Designing a minibinder against 3-hydroxyacyl-ACP dehydratase

How does a small helical protein grip a surface where greasy side chains, acidic groups and exposed backbone lie side by side? Covering the greasy parts is favorable, but any polar group stripped of water needs a new partner. That is the problem posed by this site on a 3-hydroxyacyl-ACP dehydratase from Bacteroidota.

Here is the target: MTNAQPYIPQQPPFVMVDYLLECSEHSAVTQFSIRPENIFVQNGQLAEPGLIENIAQTAAAQAGFISHKAGLPPPVGFIASIDNLEIFALPAVEKTLTSTVEVTNRVFNVAIISGKVACGGQMLARCEMKIFLQPGE

And here is our starting binder, 83 residues long: MDKEKMKEVLEELEEFFEKVESKNEKFKNQHIHFFELYGLIQEKIDLSKETFKEGVENILKAVVKEFDDVDEKDIEKILKKLD

In silico complex, binder last:
């Protein structure tokens, strides 16, 4: 279980991942506990954008971990598209999310990823994303 | 709230973040996902006006709490557009 923060460009209060549980050249799994002060929490629940941002930062953590092994800072990512988006439920504050991304293709500086987020074995959301990656600072 | 008004609010928020970034180096690149996130998500699902409004309010509160010297007139301008 590894702190994810060194592998993403975001800083508090914009951080949406806590731990990087697994990481390879093509996938990552993260864990995140929903705190009541989180910027995406509304009426005791993490709102839709928070689920999607959690997936995006899981992809960022995957890319950042790979960059770190090469001695490079985490890259900066931009979401170019979100496709096949399904949101099934919103999780309450204090719940812990487990998110998985798989890098299904790379075309130049664009990563194509498949992502999902779950809580206690219940899938909460899934989507595909195209993310532009640029060198970090 | 309709999609055009949401886009106008997001544009104002982007301008506000550019001001914060100019005064606070550590804010650089922190806001990028919010603009694409809300815009892209709204095209795929219908965010309620309440979800959008509270989201913007929470972002503004977080910025005010984290950074000093935030111009309250800019915040009020954005908050008025949420009405």
């Amino acid at each position: 279980m590894t702190n994810a923060q060194p592998y993403i460009p975001q800083q508090p209060p914009f951080v949406m991942v806590d731990y990087l549980l697994e990481c390879s050249e093509h996938s990552a799994v993260t864990q995140f506990s929903i705190r009541p002060e989180n910027i995406f929490v509304q009426n005791g629940q993490l709102a839709e954008p928070g689920l999607i941002e959690n997936i995006a930062q899981t992809a960022a953590a995957q890319a950042g971990f790979i960059s770190h092994k090469a001695g490079l800072p985490p890259p900066v990512g931009f979401i170019a598209s979100i496709d096949n988006l399904e949101i099934f439920a919103l999780p309450a504050v204090e719940k812990t999310l487990t998110s998985t991304v798989e890098v299904t293709n790379r075309v130049f500086n664009v990563a194509i990823i498949s992502g999902k987020v779950a809580c206690g074995g219940q899938m909460l959301a899934r989507c595909e994303m195209k993310i532009f990656l640029q060198p970090g600072e | 709230m309709d999609k055009e008004k949401m886009k106008e609010v997001l544009e104002e928020l982007e301008e506000f973040f550019e001001k914060v970034e100019s005064k606070n180096e550590k804010f650089k690149n922190q806001h990028i996902h919010f603009f694409e996130l809300y815009g892209l998500i709204q095209e795929k699902i219908d965010l309620s006006k309440e979800t959008f409004k509270e989201g913007v309010e929470n972002i503004l509160k977080a910025v005010v709490k984290e950074f000093d010297d935030v111009d309250e007139k800019d915040i009020e301008k954005i908050l008025k557009k949420l009405d």

Every structure and every effect on binding here is computed by a predictive model, not measured.

At the outset, the binder's second helix lays F34, L37, Y38 and I41 across a patch formed by target F14, F40, P49 and I52. The loop before that helix reaches target P9 to Q11, and the third helix runs past target P13 and I39 to Q42. Each step is compared with the current lead, the best design so far.

Step 1. If you make L37Y, T51V and A62K in this binder, predicted binding goes down sharply. Tyrosine 37 gains a hydrogen bond to target E53 but gives up leucine's contacts with target F40 and I52. On the third helix, valine 51 keeps the backbone bond to target Q42, and lysine 62 reaches the backbone of target E37. Perhaps the new polar bonds cannot repay the lost hydrophobic fit.

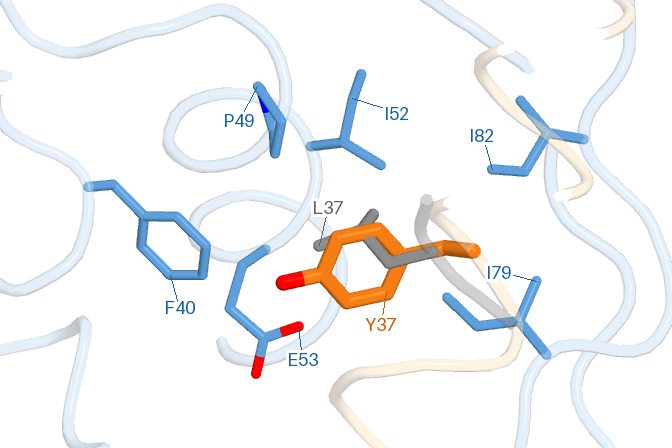
Binder L37Y, with the old side chain in gray, the new one in orange, and target residues including F40, I52 and E53 in blue. Only one of the repeated predictions is pictured each time, with dashes for its possible hydrogen bonds; the text follows the consensus of the predictions, so the two can differ.

Step 2. K28N, Q30S and N58K are expected to lower affinity greatly. In the binder's loop, Q30 hydrogen-bonds to the backbone of target P9 and Q11, while K28 forms a salt bridge with target E137. The shorter replacements lose these links. Lysine 58 preserves the asparagine's contacts, so suspicion falls on the loop.

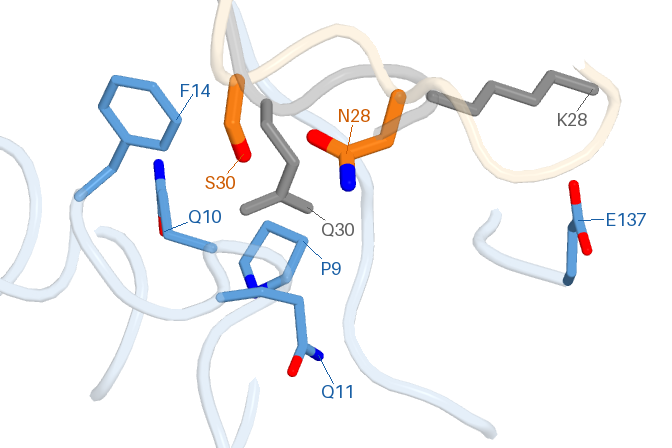
Binder Q30S and K28N beside target P9, Q10, Q11, F14 and E137.

Step 3. All told, the L37Y, L47Y and E54L variant is predicted to bind far more weakly. Tyrosine 37 again leaves target F40 and I52. Binder L47, in the loop after the second helix, rests on target E48 and P49, whereas its replacement only grazes E48. Leucine 54 stays against target Q42, so the damage plausibly lies around the hydrophobic patch.

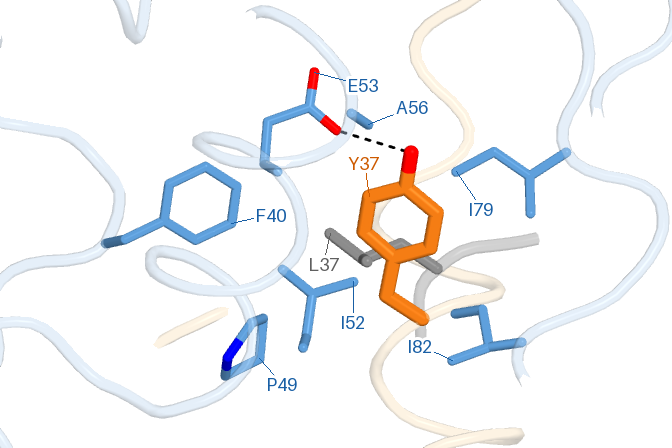
Binder L37Y among target F40, P49, I52, E53 and I79.

Step 4. If Q30H, Y38W and E54Q were made, modelled binding would probably be compromised. Histidine 30 touches target Q11 without glutamine's hydrogen bonds. Tryptophan 38 keeps target P49 but loses F40, despite its larger ring, and glutamine 54 still meets target Q42. The lost loop bonds echo step 2, though we cannot assign the cost to them alone.

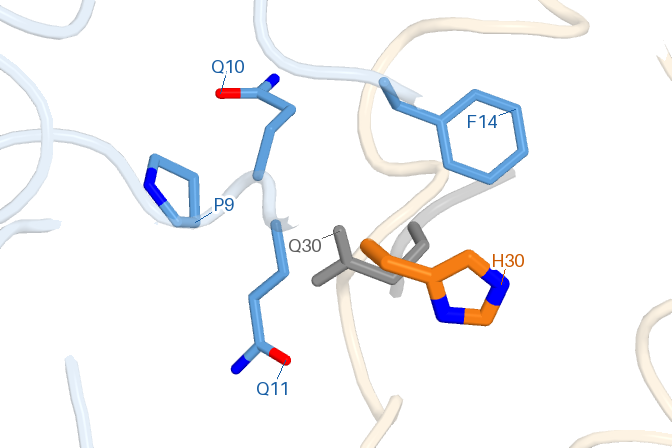
Binder Q30H beside target P9, Q10, Q11 and F14.

Step 5. Per the model, binding after L37S, I45V and E66K moves downward. Serine 37 hydrogen-bonds to target E53 but is too small to cover the surface that leucine occupies. Valine 45 retains target E48, and lysine 66 adds a bond to the backbone of target P12. Once more, added polar bonds seem a poor exchange for hydrophobic contact.

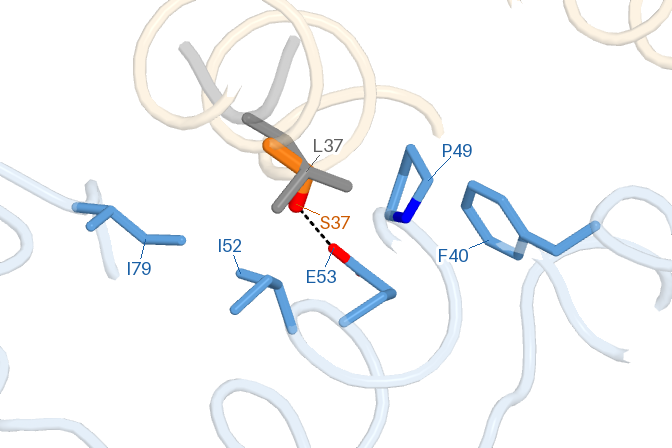
Binder L37S among target F40, P49, I52 and E53.

Step 6. Make F34I, L37F and L47Y, and computed binding goes down. On the second helix, isoleucine 34 loses the ring's contacts with target F14 and I39. Phenylalanine 37 reaches target A56, I79 and I82 but abandons F40 and P49, while tyrosine 47 this time holds target E48 and P49. Which residues a side chain covers may matter more than how many.

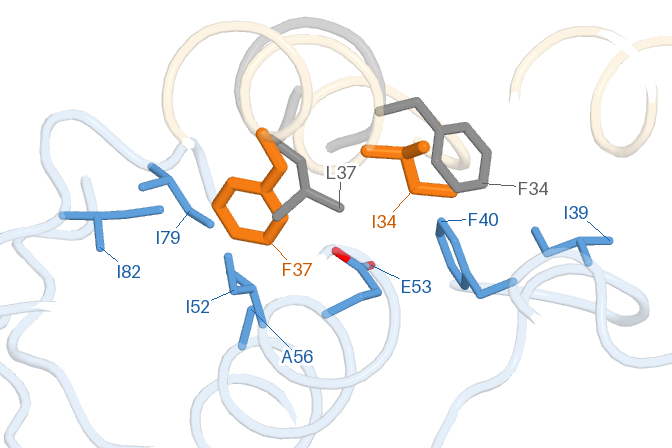
Binder L37F and F34I with target I39, F40, I52, A56, I79 and I82.

Step 7. K26I, N29P and N58Q are expected to cut affinity steeply. Binder position 26 makes no lasting contact either way, and glutamine 58 keeps target I39 and V41. Proline 29 loses only a glancing touch on target V76, but its neighbors suffer: binder K28 releases target E137, and binder Q30 releases target P9 and Q10. Proline restricts the backbone, so it may be reshaping the loop.

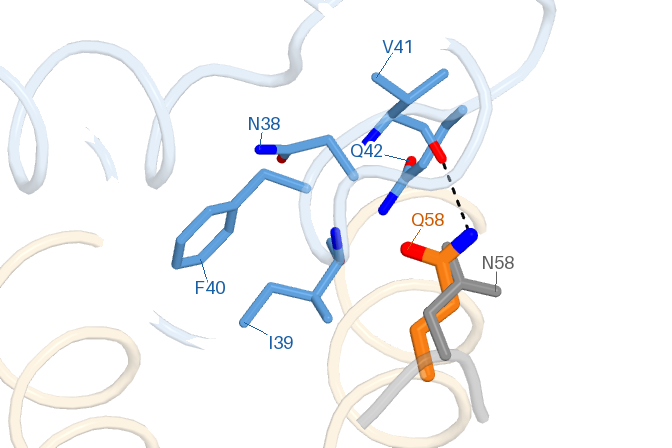
Binder N58Q beside target N38 through Q42.

Step 8. Taken together, H33R, I45V and V63W give much weaker predicted binding. Arginine 33 keeps the loop's bond to target G77 and adds a salt bridge to target E53. Tryptophan 63 settles on target F14, and valine 45 retains target E48. Yet binder K28 loses target E137, and Q30 loses its bond to target Q11, suggesting that the added bulk displaces the loop.

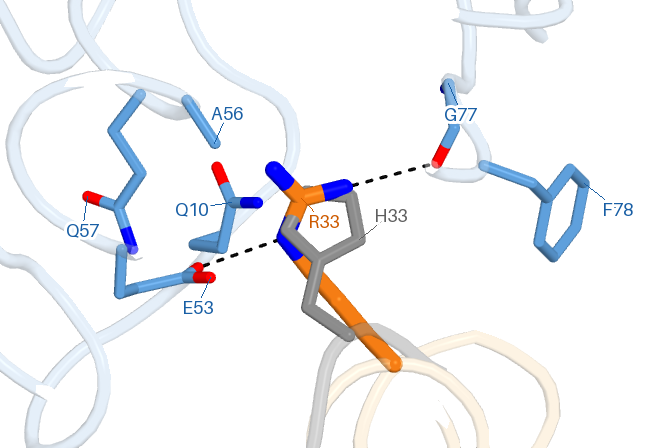
Binder H33R near target E53, Q57, G77 and F78.

Step 9. With F27L, A62S and E66S, modelled binding would probably suffer. Leucine 27 in the loop still meets target F14. On the third helix, serine 62 brushes target P13 and I39 as alanine does, and serine 66 stays on P13. The contacts do not explain this decline.

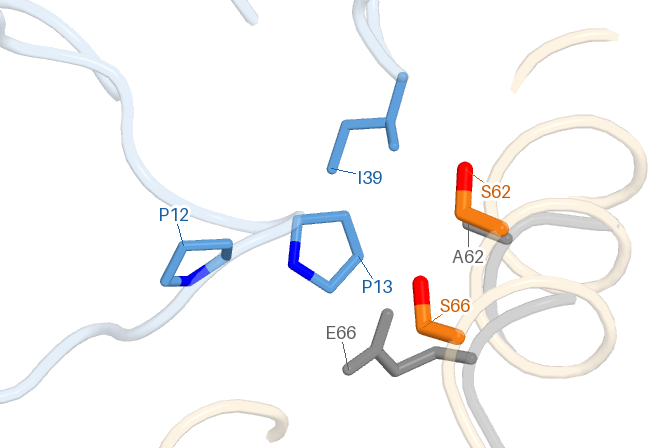
Binder E66S and A62S beside target P12, P13 and I39.

Step 10. The model has binding after I32K, Y38V and L47N moving far downward. Binder Y38 and L47 both lean on target P49, with Y38 also covering target F40. Valine 38 hardly reaches the proline, and asparagine 47 leaves the target, while position 32 has no stable contact before or after. Uncovering the proline's nonpolar ring is a likely cost.

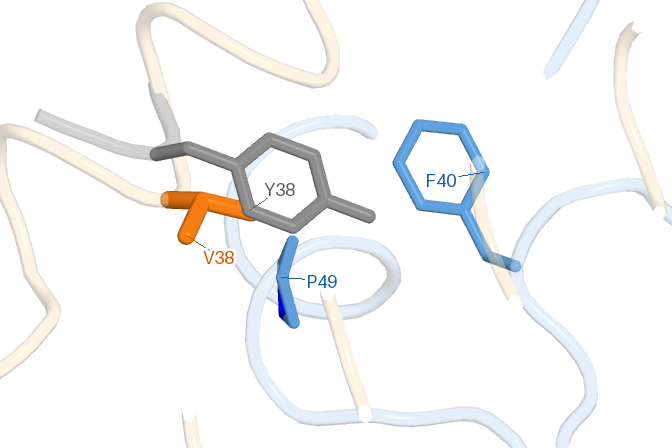
Binder Y38V beside target F40 and P49.

Step 11. If you make L47V, E54L and N58H, predicted binding falls a long way. Histidine 58 adds hydrogen bonds to the backbone of target E37 and N38, and leucine 54 keeps target Q42. But valine 47 loses target E48 and P49, and binder Y38 and I41 slip off target F40 and I52, respectively. The extra bonds apparently cannot offset this looser packing.

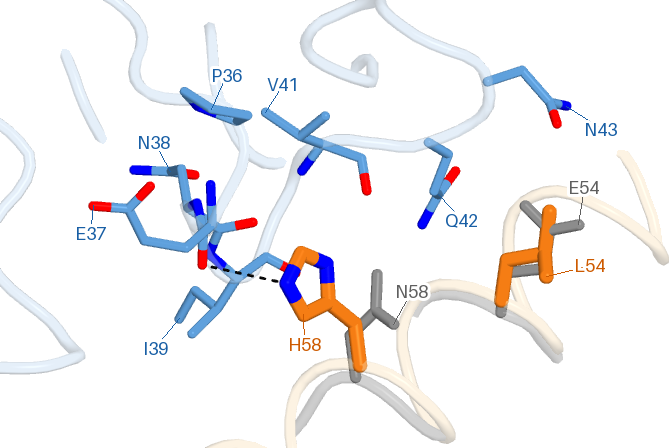
Binder N58H and E54L with target E37, N38, I39, V41 and Q42.

Step 12. F27D, K28N and Q30I are expected to lower affinity. Aspartate 27 gives up the aromatic contact with target F14, and asparagine 28 loses the salt bridge to target E137. Isoleucine 30 lies against target Q10, Q11 and F14, but its hydrocarbon side chain cannot make hydrogen bonds. Any of these losses could contribute.

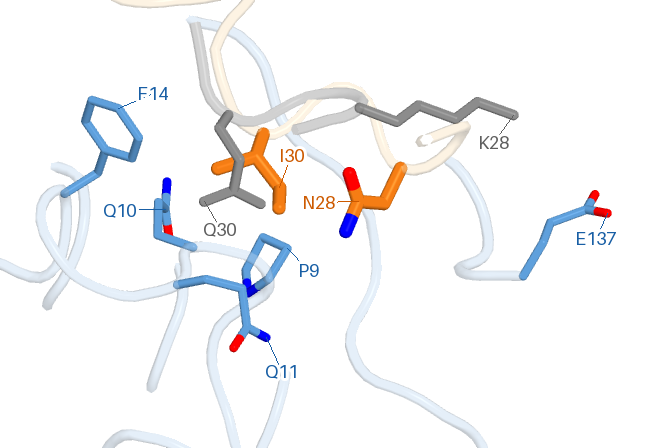
Binder Q30I and K28N beside target Q10, Q11, F14 and E137.

Step 13. Overall, the V56F, V63L and E66N variant binds more weakly in the model. All three substitutions sit on the third helix: position 56 stays off the target, leucine 63 makes fuller contact with target F14, and asparagine 66 keeps target P13. The cause may be indirect, since binder L47 loses target P49.

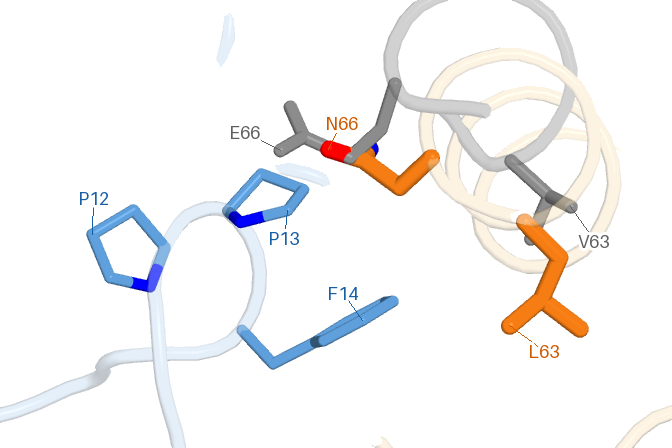
Binder E66N and V63L beside target P12, P13 and F14.

Step 14. Were Q30H, F34V and L37F made, predicted binding would probably be impaired. Histidine 30 again lacks the bonds to the target backbone, valine 34 only skims target F14 and F40, and phenylalanine 37 shifts from target F40 and P49 toward I79 and I82. As in step 6, a ring at binder position 37 does not appear to replace one at 34.

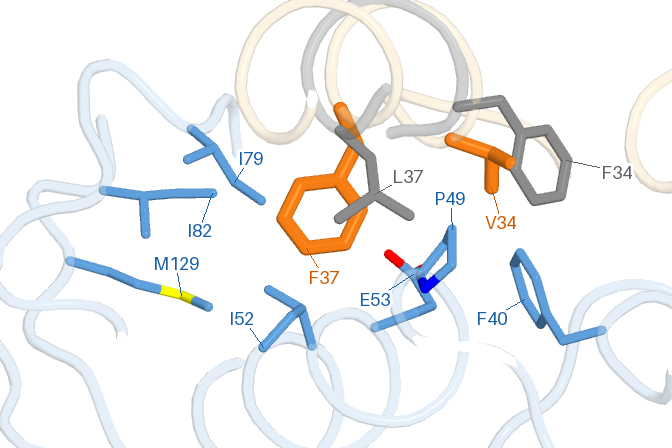
Binder L37F and F34V with target F40, P49, I52, I79 and I82.

Step 15. Per the model, binding after K7E, Y38F and Q42N moves upward, and this becomes the current lead. Phenylalanine 38, lacking the hydroxyl, keeps target P49 but loses F40. Binder positions 7 and 42, on the first and second helices, make no lasting target contact. Elsewhere, binder E36 gains target F78, and K28 loses target E137, so that salt bridge looks dispensable. The contacts offer no clear reason for the gain.

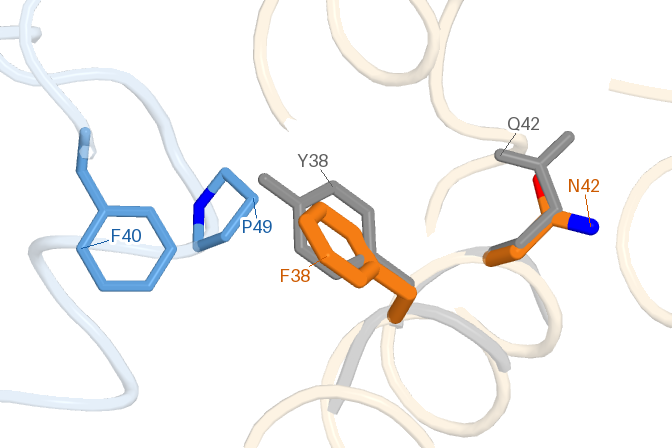
Binder Y38F and Q42N, with target F40 and P49.

Step 16. If you make I32Y, L40M and E54N in the new lead, predicted binding stays about the same, and we carry none forward. Binder I32 now touches target F78; tyrosine extends this to target V76 and a bond to the G77 backbone. Methionine 40 adds target A80, and asparagine 54 keeps target Q42. Losses may cancel these gains, as binder E36 leaves target F78 and K44 loses its bond to target I82.

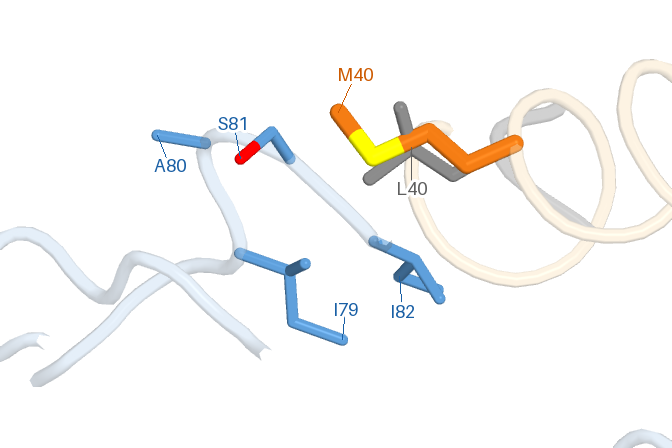
Binder L40M beside target I79, A80, S81 and I82.

Step 17. Q30R, F38Y and I41V are expected to raise affinity, and all three are kept. In the current lead, binder Q30 merely touches target Q10; arginine lies against target Q11 and bonds to it backbone to backbone. Restoring tyrosine 38 recovers target F40. Binder valine 41 keeps target I52 but loses P49, and binder K44 loses its salt bridge to target D83. The renewed loop bond and aromatic contact may outweigh those losses, though neither is tested alone.

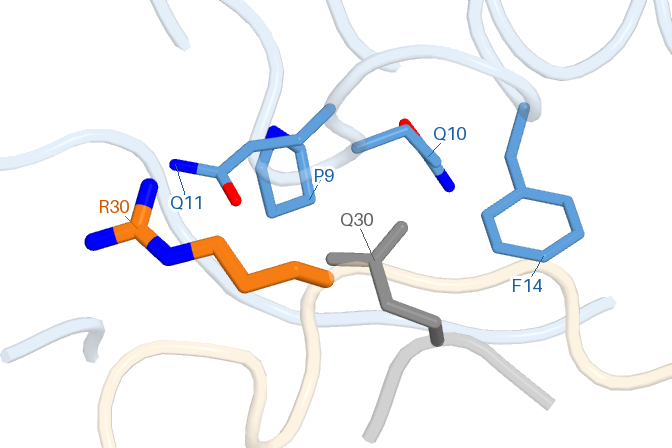
Binder Q30R beside target P9, Q10, Q11 and F14.

The best design comes from step 17. It carries K7E, Q30R, I41V and Q42N, has a confidently modelled interface, and is predicted to bind far better than the start.

Here is its sequence: MDKEKMEEVLEELEEFFEKVESKNEKFKNRHIHFFELYGLVNEKIDLSKETFKEGVENILKAVVKEFDDVDEKDIEKILKKLD

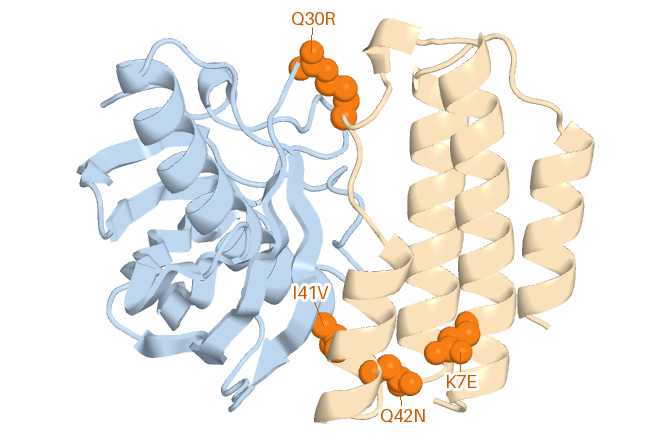
The final complex, with the target in pale blue, the binder in pale orange and side chains that differ from the start as orange spheres.

So what does this target want? The substitutions always come in groups, so our answer is an inference. The predictions favor a hydrophobic center on the binder: phenylalanine 34 against target F14, I39 and F40, leucine 37 against target F40, P49 and I52, and tyrosine or phenylalanine 38 joining leucine 47 on target P49. Aliphatic side chains at binder 40 and 41 extend this surface to target I79, I82 and I52.

Around that center, the favored design bonds to exposed target backbone, with binder R30 on target Q11, K44 on target I82, and N58 on target I39 and V41. The salt bridges appear less important. The predictions disfavor designs that shrink binder position 34, put a ring or serine at 37, put valine or tryptophan at 38, replace leucine 47, or introduce proline at 29. Above all, they favor keeping the hydrophobic fit over trading it for extra hydrogen bonds.